# Nanobody substitutions against GABA type A receptor associated protein like 1

Target sequence: LRSIMKFQYKEDHPFEYRKKEGEKIRKKYPDRVPVIVEKAPKARVPDLDKRKYLVPSDLTVGQFYFLIRKRIHLRPEDALFFFVNNTIPPTSATMGQLYEDNHEEDYFLYVAYSDESVYGK

Starting nanobody (both chains are numbered sequentially): QVQLQESGGGLVQAGGSLRLSCAASGSTFGIAIMGWYRQAPGKQRELVAAISIEGLTEYANSVKGRFTISRDNAANTVYLQMNSLKPEDTAVYYCNVVKEDPDGIKSMYWGQGTQVTVSS

All structures and binding effects here are model predictions, and experiments might show something different.

## S52N/S107Q

What happens when serines in CDR2 and CDR3 both become amides?

Result: Predicted affinity decreases sharply. In the parent sequence, binder S52 rests against target F66 and binder S107 hydrogen-bonds to target R32. The variant cannot be placed reliably on the target, and either substitution could be responsible.

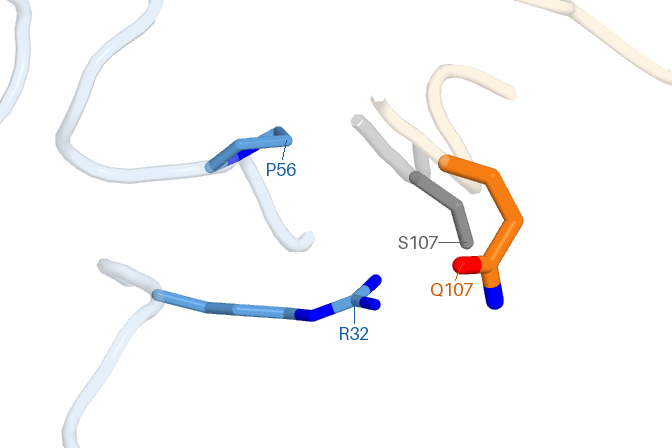
S107Q near target R32 and P56, with the old side chain gray, the new one orange and target residues blue. These views use one predicted model apiece and draw its polar contacts as dashes; only those that persist from model to model count as bonds in the text.

## A50L

How does leucine compare with alanine at this CDR2 position?

Result: A50L is predicted to be strongly deleterious. The methyl group of binder A50 sits against target Q63, and with leucine no dependable complex emerges. There is probably too little room for the larger side chain.

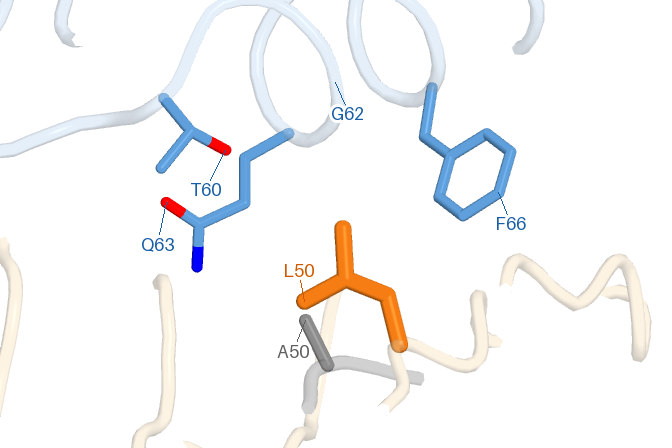
A50L with target T60, G62, Q63 and F66.

## I33F/L56I

What follows from exchanging hydrophobic residues in CDR1 and CDR2?

Result: Predicted affinity is much lower. Binder I33 lies against target Q63, F66 and L67, and binder L56 against target F66 and P76. The variant's binding mode is uncertain. Either the ring or the shifted branch point may spoil the fit around target F66.

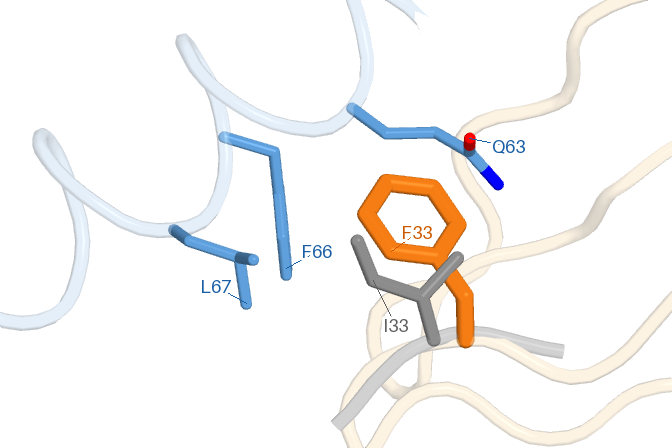
I33F with target Q63, F66 and L67.

## V98P

What does proline do at the base of CDR3?

Result: V98P is computed to be unfavorable. Proline keeps valine's contact with target L59, but binder E54 loses touch with target K70, and binder K106 moves away from the like charge of target R71. Proline's constrained backbone may shift how the loops sit.

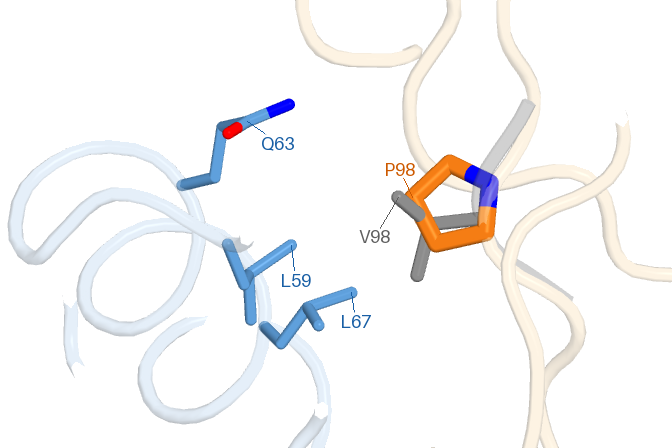
V98P with target L59, Q63 and L67.

## S52R

How does a long, positive side chain fare at binder position 52?

Result: Predicted affinity decreases steeply. Serine fits against target F66, whereas the arginine variant has no reliable placement. Crowding is a plausible cause and would also fit the earlier variant containing S52N.

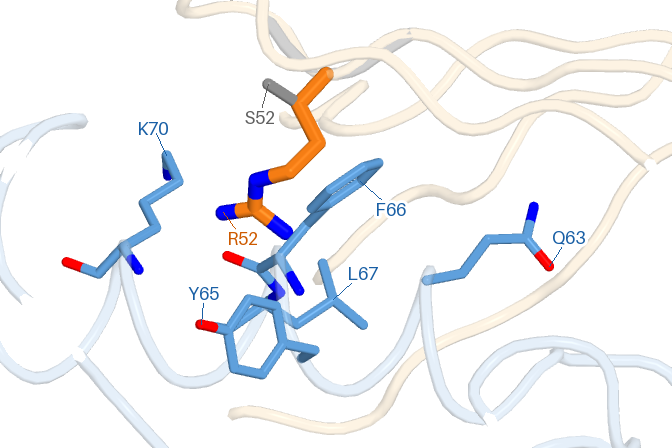
S52R laid onto the parent's pose, with target Q63, Y65, F66, L67 and K70.

## L56W/E58F

What is the effect of two aromatic residues in CDR2?

Result: The pair is predicted to be highly deleterious, leaving no trustworthy complex. In the parent, both binder residues touch target F66, and E58 also hydrogen-bonds to target T60 and the Q63 backbone. Phenylalanine cannot make those bonds, and either ring may be too bulky.

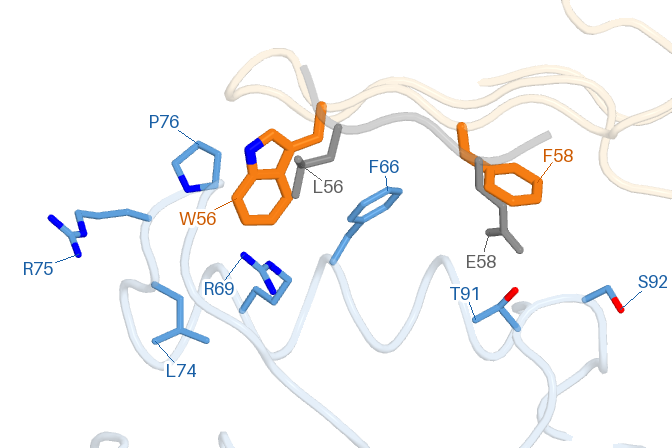
L56W/E58F with target F66, R69, P76 and T91.

## I33L/V98I

How do conservative aliphatic substitutions in CDR1 and CDR3 fare?

Result: Predicted affinity is lower. Binder residue 33 still meets target Q63, F66 and L67, and binder residue 98 still meets target L59. However, binder S52 loses target F66 and binder S107 loses its hydrogen bond to target R32, suggesting that small shape changes spread across the interface.

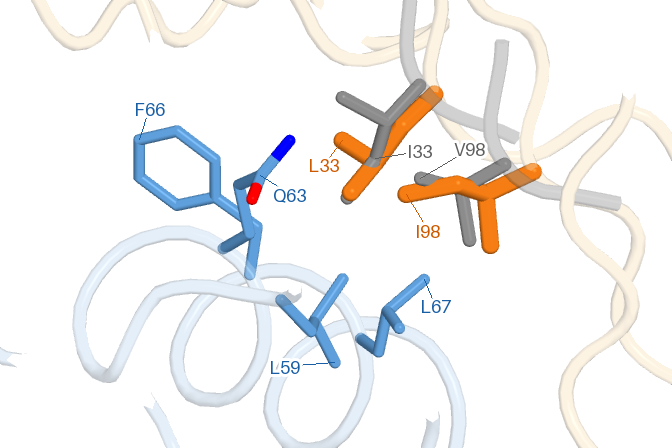
I33L/V98I with target L59, Q63, F66 and L67.

## A32N/E58D

What if CDR1 gains an amide while a CDR2 acid is shortened?

Result: The variant is computed to be unfavorable. Binder N32 makes fuller contact with target L67 than alanine does. Binder D58 keeps target F66 but loses G62 and the hydrogen bonds to T60 and Q63. Aspartate's shorter reach may explain the decline, although it is not tested alone.

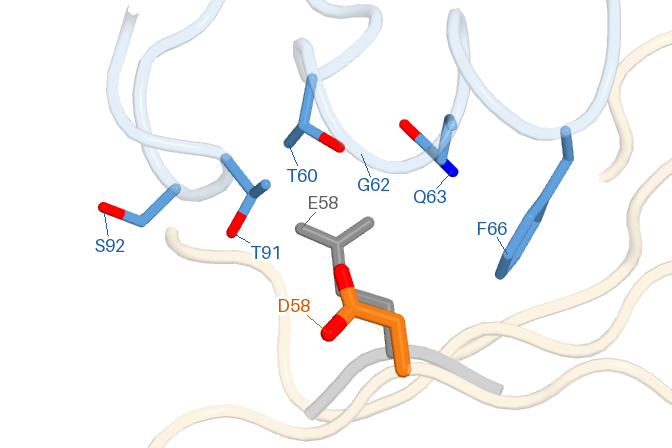
E58D with target T60, G62, Q63 and F66.

## I53L/E100D

What comes of an isomer swap in CDR2 and a shorter acid in CDR3?

Result: Predicted affinity increases, and this variant becomes the parent sequence. Binder residue 53 gives up its contact with target K70. Binder D100 keeps the salt bridge to target R71 and now also touches L67. The shorter acid may sit more snugly, but the gain belongs to the pair.

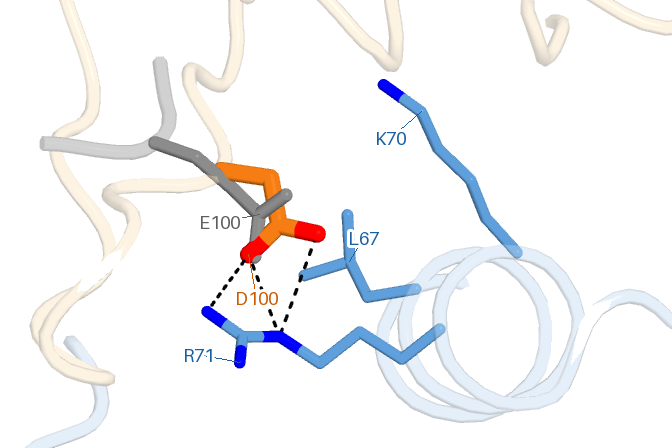
E100D with target L67, K70 and R71.

## F29S/E58Q

What happens when CDR1 loses a ring and CDR2 loses a charge?

Result: The combination is predicted to be beneficial and is carried forward. Neither residue at binder position 29 consistently touches the target. Binder Q58 retains the target T60 hydrogen bond and F66 contact, loses G62, and bonds to the backbone of target T91 instead of Q63. Glutamine has glutamate's reach and can also donate hydrogen bonds, which may help, though F29S could contribute indirectly.

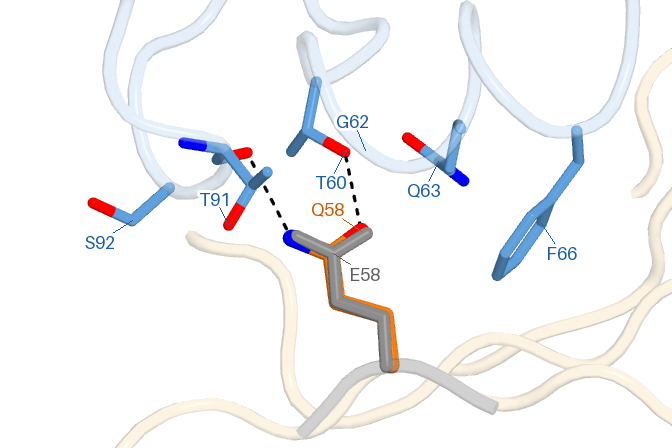
E58Q with target T60, Q63, F66 and T91.

## E54A

What does trimming this CDR2 glutamate do?

Result: E54A is predicted to be neutral, so the parent sequence stays. Binder E54 only grazes target K70 at this stage, and alanine makes no lasting contact, while binder L56 regains target P76. The acid appears dispensable.

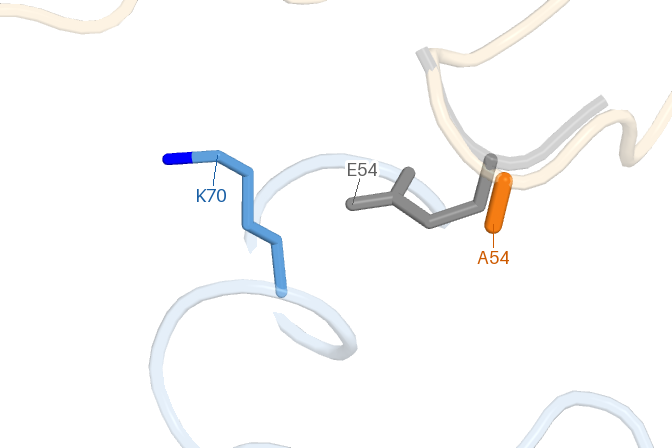
E54A with target K70.

## D100S/I105V

How do two smaller side chains in CDR3 fare?

Result: Predicted affinity is essentially unchanged, and the variant is set aside. Binder S100 loses the target L67 contact and R71 salt bridge, and the backbone of binder D101 no longer bonds to R71. Binder V105 only brushes target R32 and L54, whereas isoleucine rests against L54. The contacts do not explain why these losses cost so little.

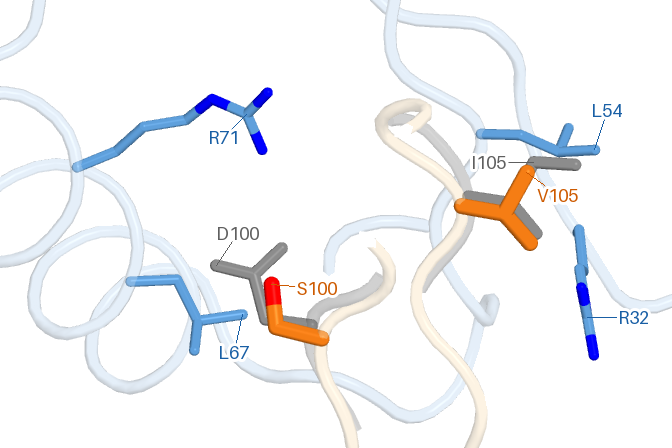
D100S/I105V with target R32, L54, L67 and R71.

## S52Y

What does an aromatic ring do at binder position 52?

Result: S52Y is computed to be very unfavorable. Tyrosine still touches target F66, but binder A50 loses target Q63, L56 loses target F66, and Q58 loses its hydrogen bond to target T60. The ring probably wedges CDR2 away, consistent with the poor showing of every larger residue tried here.

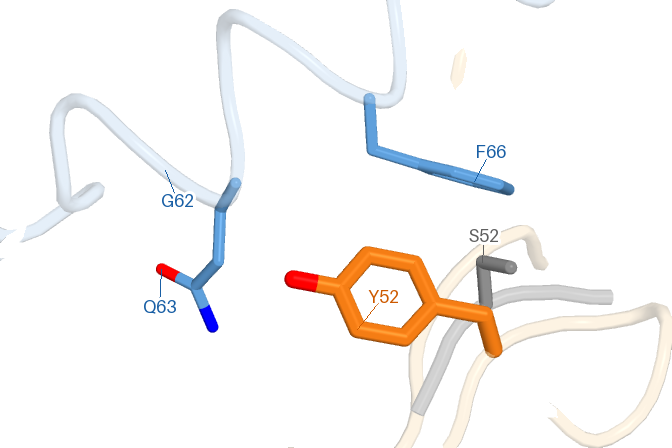
S52Y with target G62, Q63 and F66.

## K106I

How does isoleucine compare with lysine in CDR3?

Result: Predicted affinity is higher, making this the new parent sequence. Binder residue 106 keeps its backbone hydrogen bonds to target R32 and L54 and its contacts with P56 and L67, while trading target Y53 for F64. Isoleucine likely suits this hydrophobic site better, and it removes a positive charge near target R71.

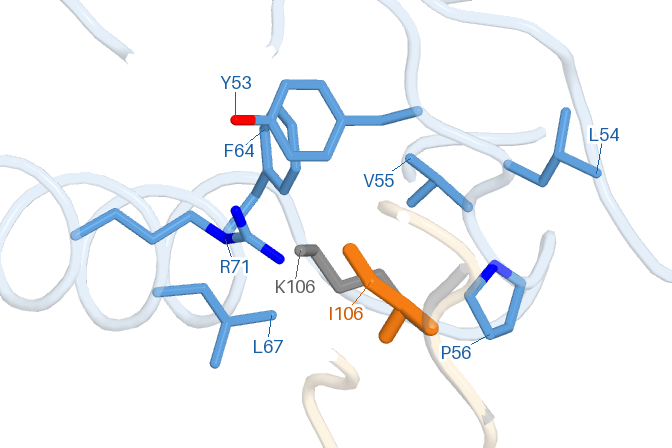
K106I with target L54, P56, F64, L67 and R71.

## L53Y/T57L

What follows from enlarging these two CDR2 residues?

Result: The pair is predicted to be neutral and is not kept. Before and after, binder residue 53 only skims target K70, and binder residue 57 only skims target F66. Both seem too peripheral for added bulk to matter.

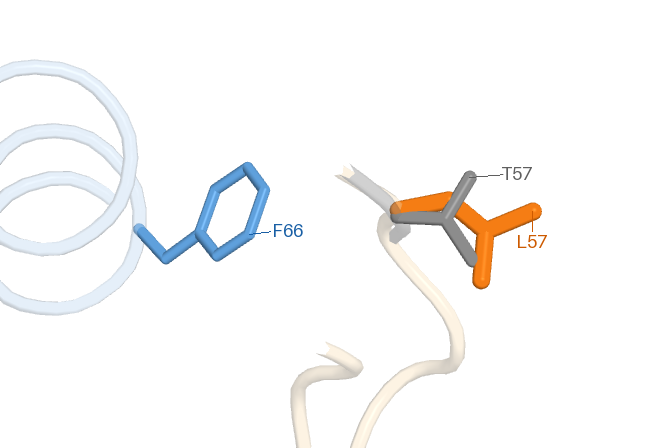
T57L with target F66.

## D100E/G104D

What if CDR3 lengthens one acid and gains another?

Result: Predicted affinity decreases. Binder E100 adds a salt bridge to target K70. Binder D104 keeps glycine's backbone bond to target L54, touches Y53 and forms salt bridges with K50 and R71. Yet binder L47 loses target Q63, and binder D101 loses its backbone bond to target R71. The new ion pairs may not repay the cost of desolvation or of replacing a flexible glycine.

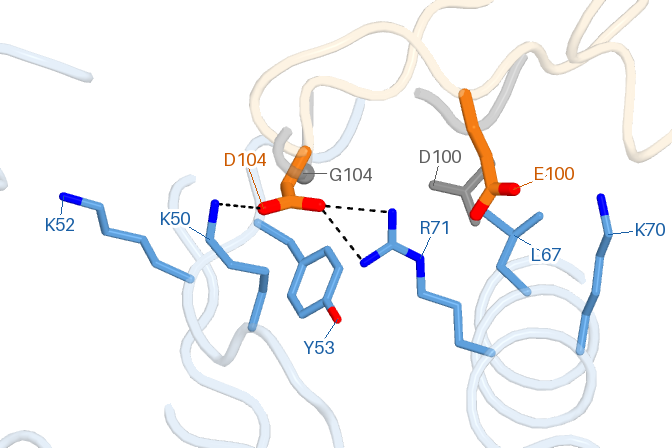
D100E/G104D with target K50, Y53, K70 and R71.

## The best design

The best design carries F29S/I53L/E58Q/E100D/K106I. Its predicted affinity is much higher than that of the starting nanobody, and its interface is modelled with confidence.

Final sequence: QVQLQESGGGLVQAGGSLRLSCAASGSTSGIAIMGWYRQAPGKQRELVAAISLEGLTQYANSVKGRFTISRDNAANTVYLQMNSLKPEDTAVYYCNVVKDDPDGIISMYWGQGTQVTVSS

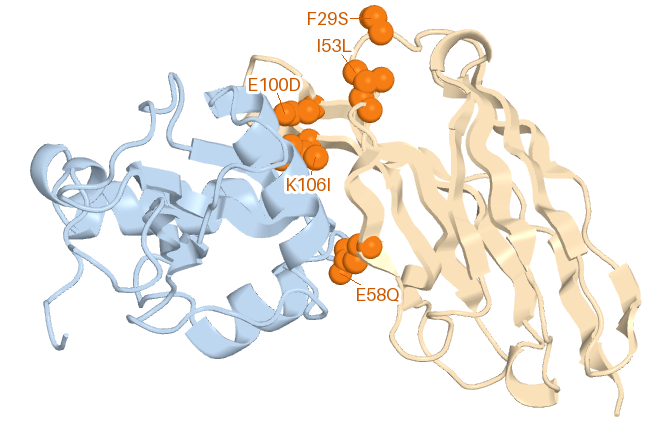
The final complex, with the target pale blue, the binder pale orange and the substituted side chains as orange spheres.

## What the predictions favor

In CDR3, the predictions favor backbone pairing of binder residues 104 and 106 with target L54, and an aliphatic side chain at 106, rather than lysine, against target P56, F64 and L67. Binder V98 and M108 cover target L59, and binder S107 hydrogen-bonds to target R32. Aspartate at binder 100 suits target R71, although its salt bridge appears not to be essential.

Around target Q63 and F66, they favor small residues at binder 50 and 52, with I33 and L56 retained. Binder 58 appears to need a polar side chain long enough to reach target T60, with glutamine in the best design. Framework Y37 and R45, never varied, hold target D58, while framework L47 meets target T60 and Q63.

The predictions argue against bulk at binder 50 or 52, proline at 98, and assuming that extra salt bridges will help. Binder positions 53, 54 and 57 appear more tolerant.